A protein surface that mixes exposed hydrocarbon with charged groups poses a double problem: a binder must cover the greasy side chains without stranding charges away from water. The target here, an L,D-TPase catalytic domain-containing protein, presented such a site, with aliphatic residues and arginines spread over strands and loops.

Target sequence: MRKMEKTRVGGNRAASTITVRPAPGKPTRALVQLGPLTVPAAIGRSGRSVLKCEGDGATPIAAMKLLHGFTRGDHVRFLRTPLPMRRIREDMFWCDQPEDANYNRLVKAPFKPSHEEMRRRDGLYDICLVLDWNIGSRRRNRGSAIFFHLIKPGYEPTAGCIAVSLRDMQRIIGFLRKGTTVRVL

Starting design, a 90-residue minibinder: SEEELRREYNDTVFRRIGIAIKKAKKELKGAKPSPEDREKGTRLLKEAKALLKKAAKNPELIPGEELIKKFQDIFDEIFDILARAKKAAQ

Co-folded model of the target and the binder:
């Protein structure tokens, strides 16, 4: 029996868990499962790892919780979800320098330490969901945030994030809330 | 079912932890840590192996999420040893 946390707002029942399973024979591909829905995904170029570390290109084998998400409102219109979402501004950076006090946090431009820009030109972050990997602990070598975002065409491997198509993200995001568990197998 | 999913998750975690222990052993050996950290690393690896053996005997009694957390705590200490060894070699 699947445990689902109930949400009454908007009539959608929020999921308690979604599962990321390895795709047979494809170490950088996965299947994202939400109830009866199963959709293809790209994962880290190094596959999955219990021993995830900074720069290793692996998706962690873990149970991670969704915290919130970001969206490019100029690219994605009318997104209905109980997950807290923020519109991406051009000054939104994510610090990925382990030695910095802001490691694994959203920061405002200008920002000199190593970072990525949240407002990507390639559309990967048109919908970008934040998982709680190394957010609380911020251990220097365990890696920056794992995002759940959009794929490049062909499902190119990620650096450790989980990626699905825009169409598939739109099919699932209405069931996602803060605290939904993303369980990577 | 939720039970099936939990069991499949546990099976995956056990296999991957075994691989991670072998990798950590190689990395510790190659990093040539201080004598104190070498001894600590050996104890941590022995602890991880014992925990894996215990879990494999009774997989339905130990939820995979709790088990992976215990292993990650052990591996975090191993990572600290490796970081110290790298810094000392500079």
């Amino acid at each position: 029996m699947r445990k689902m946390e109930k949400t009454r707002v908007g009539g959608n029942r929020a999921a308690s868990t979604i599962t990321v399973r390895p795709a047979p024979g494809k170490p950088t591909r996965a299947l994202v499962q939400l109830g009866p829905l199963t959709v293809p995904a790209a994962i880290g170029r190094s596959g999955r790892s219990v021993l995830k570390c900074e720069g290793d290109g692996a998706t962690p084998i873990a149970a991670m919780k969704l915290l919130h998400g970001f969206t490019r409102g100029d690219h994605v219109r009318f997104l209905r979800t109980p997950l807290p979402m923020r519109r991406i501004r051009e000054d939104m950076f994510w610090c990925d320098q382990p030695e910095d006090a802001n490691y694994n946090r959203l920061v405002k431009a200008p920002f000199k330490p190593s970072h990525e820009e949240m407002r990507r030109r390639d559309g990967l972050y048109d919908i970008c969901l934040v998982l709680d990997w190394n957010i609380g602990s911020r251990r220097r070598n365990r890696g920056s945030a794992i995002f759940f975002h959009l794929i490049k065409p062909g499902y190119e491997p990620t650096a450790g994030c989980i990626a699905v198509s825009l169409r598939d993200m739109q099919r699932i995001i209405g069931f996602l809330r803060k605290g939904t568990t993303v369980r990577v197998l | 079912s939720e039970e099936e999913l939990r069991r499949e998750y546990n099976d995956t975690v056990f296999r991957r932890i075994g691989i991670a222990i072998k990798k950590a052993k190689k990395e510790l050996k190659g990093a040539k840590p201080s004598p104190e950290d070498r001894e600590k690393g050996t104890r941590l690896l022995k602890e991880a192996k014992a925990l894996l053996k215990k879990a494999a005997k009774n997989p339905e009694l130990i939820p995979g999420e709790e088990l992976i957390k215990k292993f990650q705590d052990i591996f975090d200490e191993i990572f600290d040893i490796l970081a110290r060894a790298k810094k000392a070699a500079q």

The binder met the target with helices 1 and 3. Each round made one replacement in the working design, meaning the best sequence so far. All structures and outcomes were computed predictions, not measurements.

## Round 1: R16E

In terms of predicted binding, R16E was a large improvement over the starting design. On helix 1, the binder's R16 had rested against target V50 while holding its positive charge near target R48. Glutamate kept the V50 contact and also reached I61, and the binder's L5 and Y9 gained contacts along the target's strands. Relief of the charge repulsion was the likely cause, and R16E was carried forward.

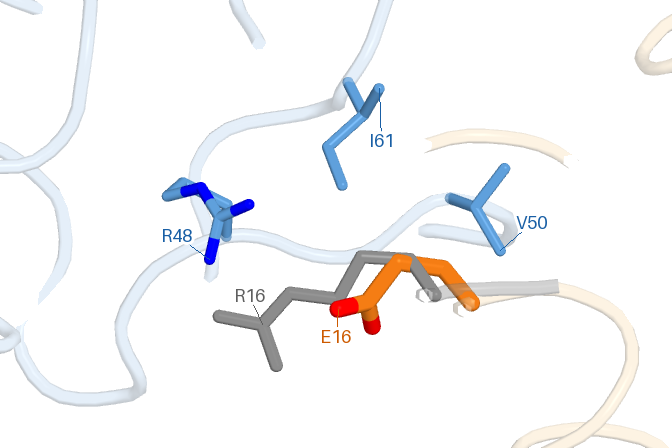
R16E beside target R48, V50 and I61, with the old side chain in gray, the new one in orange and target residues in blue. Here and below, any dashes link polar atoms that lie close in one sampled model; the discussion ignores those that don't recur across predictions.

## Round 2: D76K

In silico, D76K lowered affinity for the target, and it was dropped. The binder's D76, on helix 3, had formed salt bridges with R139 and R142 in a target loop. Lysine lost these and only grazed target N141, presumably because a positive side chain was unwelcome among arginines. A new salt bridge from binder E16 to target R48 did not make up the difference.

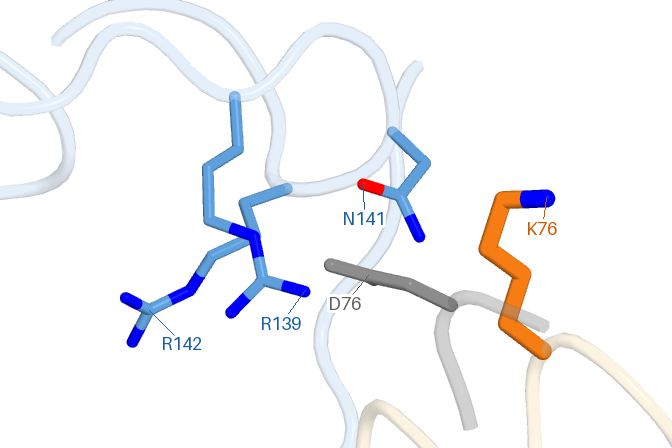
D76K with target R139, N141 and R142.

## Round 3: E3R

Set against the working design, E3R was predicted to match it and was not kept. Position 3 lay near the start of the binder's helix 1, where neither glutamate nor arginine made lasting contact with the target. That probably explained why even a full reversal of charge mattered so little.

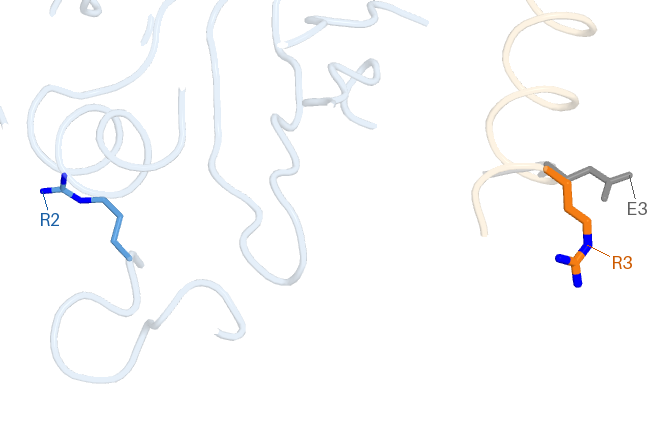
E3R shown with target R2.

## Round 4: D73N

For modelled binding, D73N was neither a gain nor a loss, so D73 stayed. This helix 3 aspartate had formed a salt bridge with target R139, and asparagine hydrogen-bonded to the same residue, suggesting that a neutral polar partner sufficed. Elsewhere, binder E16 paired with target R48 while binder E65 lost target A63 and R183, so offsetting effects were also possible.

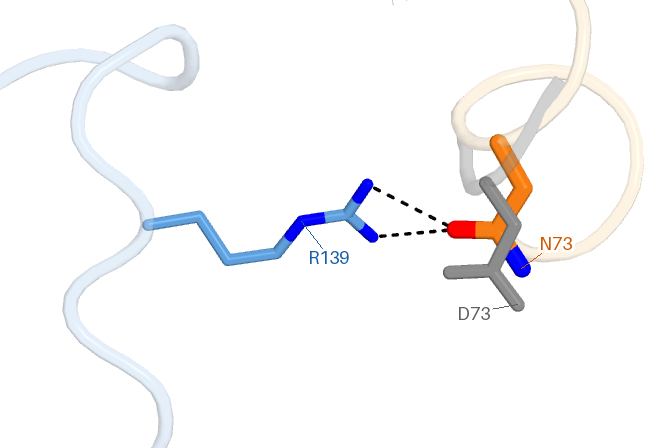
D73N next to target R139.

## Round 5: V13R

V13R left the computed affinity about where it was and was not adopted. The binder's V13, on helix 1, had only brushed target V50 and I61, whereas the longer arginine lay against V50. Binder E16 and Q72 gained polar contacts, but L5 and E65 lost contacts of their own. The interface seemed to have been rearranged without net benefit.

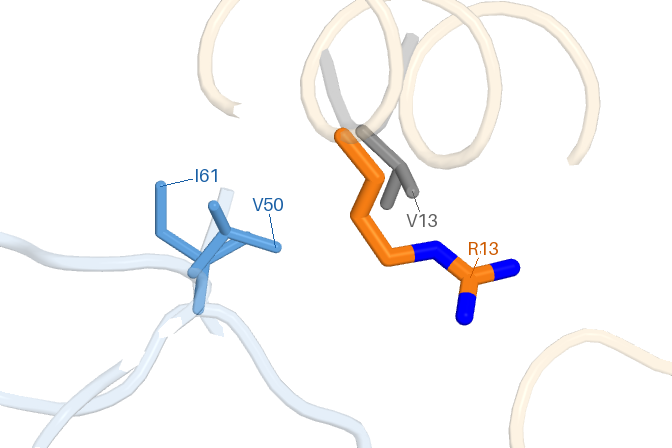
V13R with target V50 and I61.

## Round 6: D76L

D76L was predicted to underperform the working design and was discarded. Leucine leaned on target N141 but could not replace the salt bridges to R139 and R142, and binder E65 also lost its hold on target A63 and R183. Since a neutral and a positive side chain had both done worse at position 76, the simplest inference was that the negative charge itself was useful.

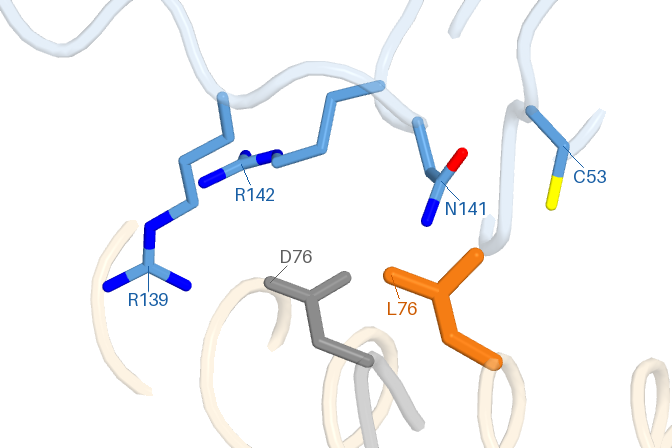
D76L among target C53, R139, N141 and R142.

## Round 7: Y9F

In terms of expected binding, Y9F improved on the working design and was carried forward. The binder's Y9, on helix 1, had nestled against target A62, R183 and L185 and hydrogen-bonded to the backbone of A63. Phenylalanine gave up that bond, kept the other contacts and added I61. Elsewhere, binder E16 paired with target R48, and binder R6 came near the like charge of target R183.

A hydroxyl must shed water to enter an interface, and its hydrogen bond does not always repay that cost. The plain ring may therefore have suited this largely nonpolar patch better.

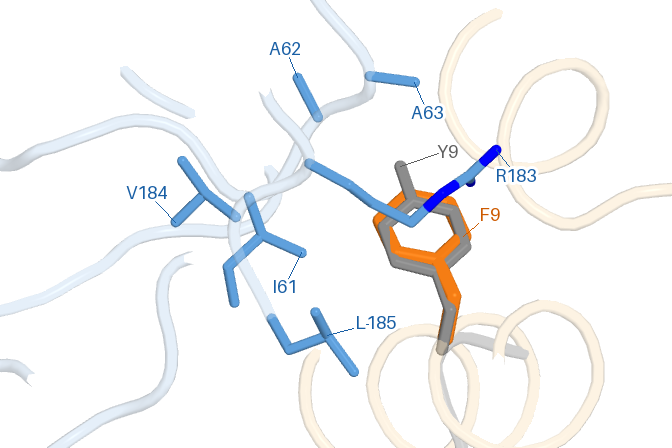
Y9F against target I61, A62, A63, R183, V184 and L185.

## Round 8: I17L

In silico, I17L raised affinity for the target, and it joined the working design. The binder's I17, on helix 1, had touched target V50, while leucine reached both V50 and its loop neighbor L51. These side chains are isomers that branch at different carbons, so the gain plausibly came from a better-fitting shape. Leucine's greater preference for helices may also have helped.

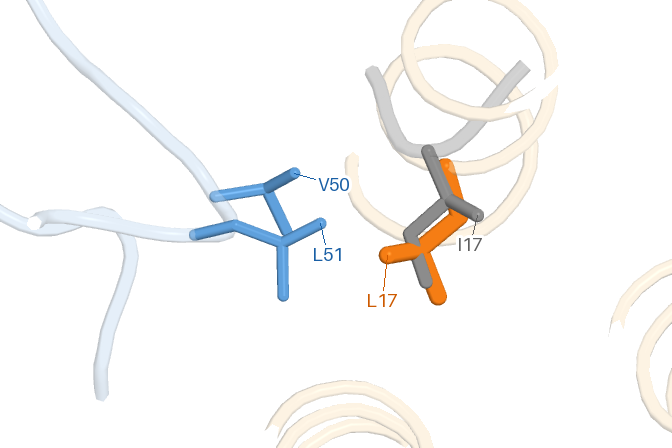
I17L beside target V50 and L51.

## Round 9: F75L

Compared with the working design, F75L was predicted to perform far worse, so F75 was retained. Both side chains contacted target L51 from helix 3, but with leucine the binder's nearby F79 lost target C53, while binder A20 gained L51. The larger ring may have supported the local packing, although these modest shifts did not fully explain so large a loss.

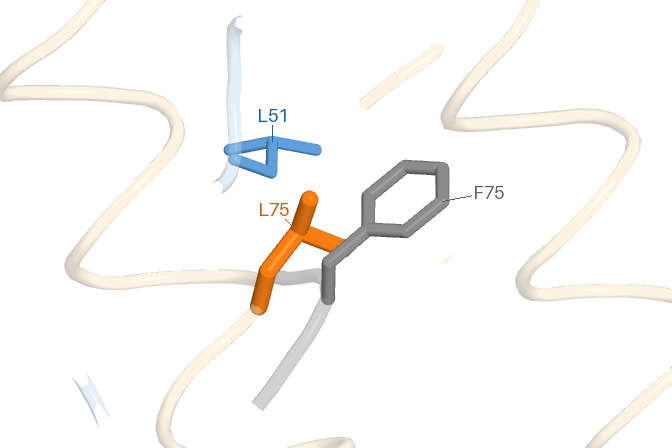
F75L next to target L51.

## Round 10: L17K

For predicted binding, L17K was a large step backward and was rejected. The binder's L17 had covered target V50 and L51. With lysine, the binder could not be placed reliably on the target, so no new contacts could be described. A likely reason was the cost of pressing a charged amine against hydrocarbon.

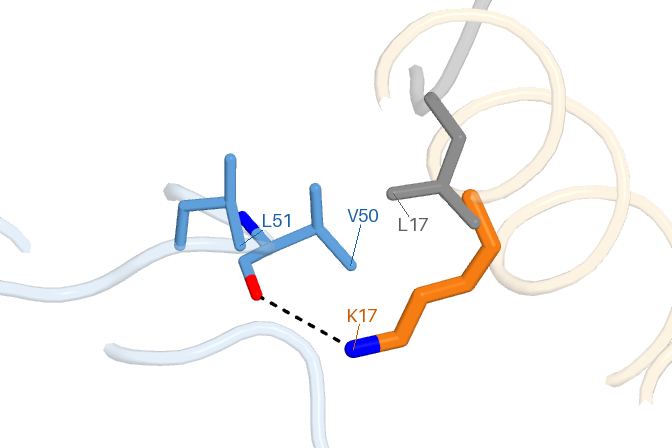
L17K with target V50 and L51.

## Round 11: E65Y

E65Y sharply lowered the computed affinity and was set aside. On helix 3, the binder's E65 had lain against target A63 and formed a salt bridge with R183, whereas tyrosine found no stable contact. Binder L5 also came away from target R183 and L185, although binder E2 picked up a salt bridge with R183. The E65 contacts had vanished without a net penalty in rounds 4 and 5, so the bulky ring or the disturbance at L5 probably contributed here.

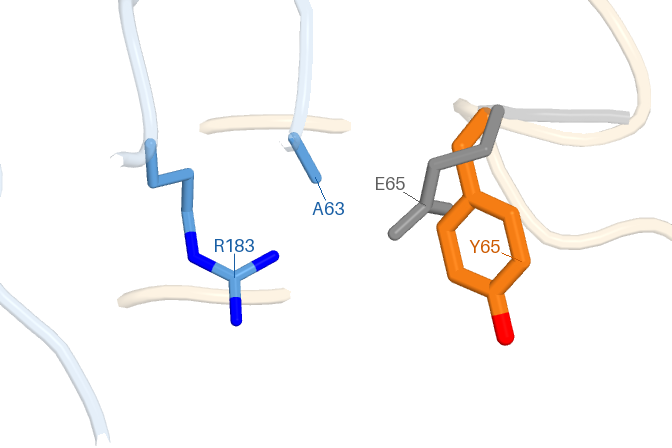
E65Y near target A63 and R183.

## Round 12: L17W

L17W fell far short of the working design in the prediction, and leucine stayed. Tryptophan still touched target V50 and L51, but contacts shifted elsewhere. Binder L5 lost target R183 and L185, binder F9 traded target I61 for A63, and binder A20 and I68 gained contacts. The large indole seemed to have nudged helix 1 out of position, implying that position 17 needed a suitable size as well as a nonpolar surface.

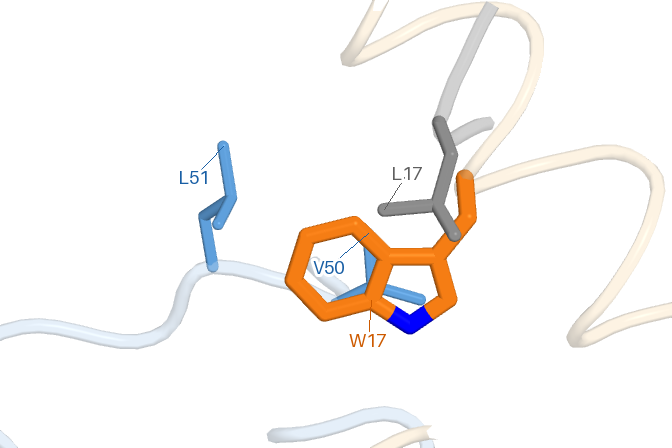
L17W against target V50 and L51.

## Round 13: E8P

In terms of modelled binding, E8P was a step backward and was not retained. The binder's E8, on helix 1, had formed a salt bridge with target R21 and rested on L185. Proline lost the bridge and scarcely reached L185, while binder L5 moved from target R183 and L185 to T17. Proline also lacks the backbone NH that a helix uses for hydrogen bonding, so lost charge and helix distortion were both plausible causes.

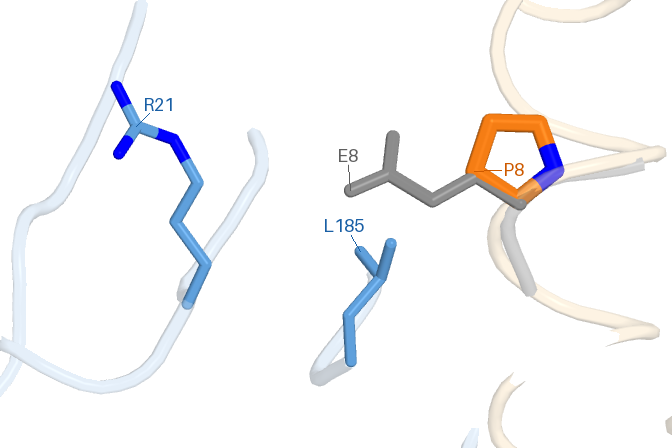
E8P with target R21 and L185.

## Round 14: E8D

In silico, E8D did not appreciably alter affinity, and the binder kept E8. The shorter aspartate preserved the salt bridge with target R21 but no longer lay against L185. Read alongside E8P, this suggested that the L185 contact was dispensable at this position, and that the charge pair, an intact helix or both mattered more.

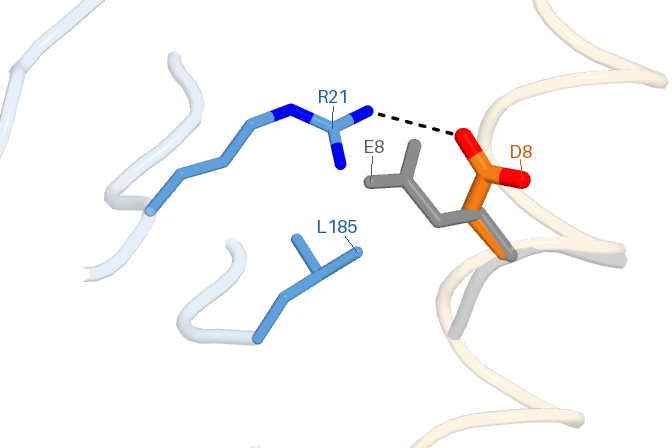
E8D beside target R21 and L185.

## Round 15: D73E

D73E was predicted to stand level with the working design and was not taken up. Glutamate on helix 3 made the same salt bridge to target R139 as aspartate had. The long, flexible arginine could presumably accommodate the extra methylene, just as it had accommodated a neutral amide.

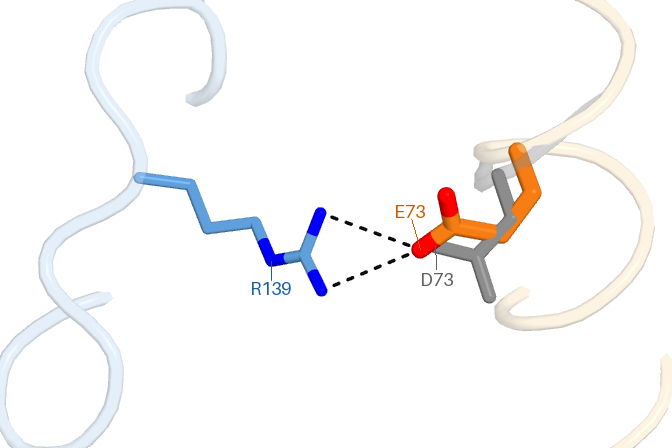
D73E next to target R139.

## The final design and its interface

The best design overall was Y9F+R16E+I17L. It was predicted to bind far better than the starting design, and its interface was modelled with confidence.

Final sequence: SEEELRREFNDTVFRELGIAIKKAKKELKGAKPSPEDREKGTRLLKEAKALLKKAAKNPELIPGEELIKKFQDIFDEIFDILARAKKAAQ

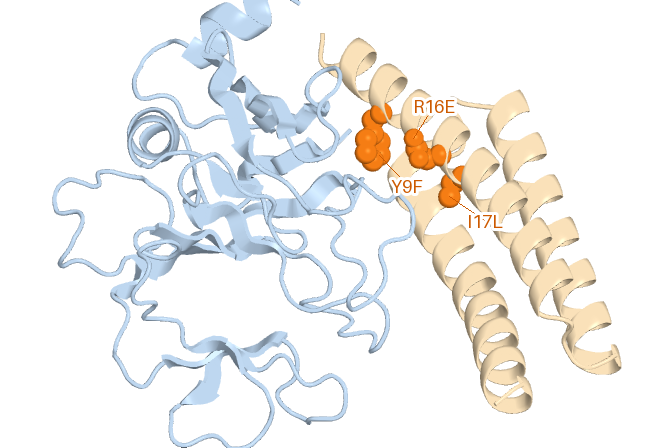
The whole final complex, with the target in pale blue, the binder in pale orange and the side chains changed by Y9F+R16E+I17L as orange spheres.

The predictions favored a closely fitted nonpolar center. On the binder, this meant phenylalanine at position 9 against target I61, A62 and L185, leucine at 17 across target V50 and L51, and phenylalanine at 75 on target L51. Around that center they favored acids near the target's arginines: E16 near R48, E65 at R183, D76 at R139 and R142, and either acid at position 8 facing R21. Binder position 73 accepted aspartate, glutamate or asparagine, and positions 3 and 13 tolerated arginine.

The choices to avoid, by the same predictions, were positive charge at binder positions 16 and 76, loss of the acid at 76, lysine or tryptophan at 17, leucine in place of the ring at 75, tyrosine at 65 and proline at 8. The preferred binder covered the target's aliphatic patch with side chains of matching shape and met the surrounding arginines with carboxylates.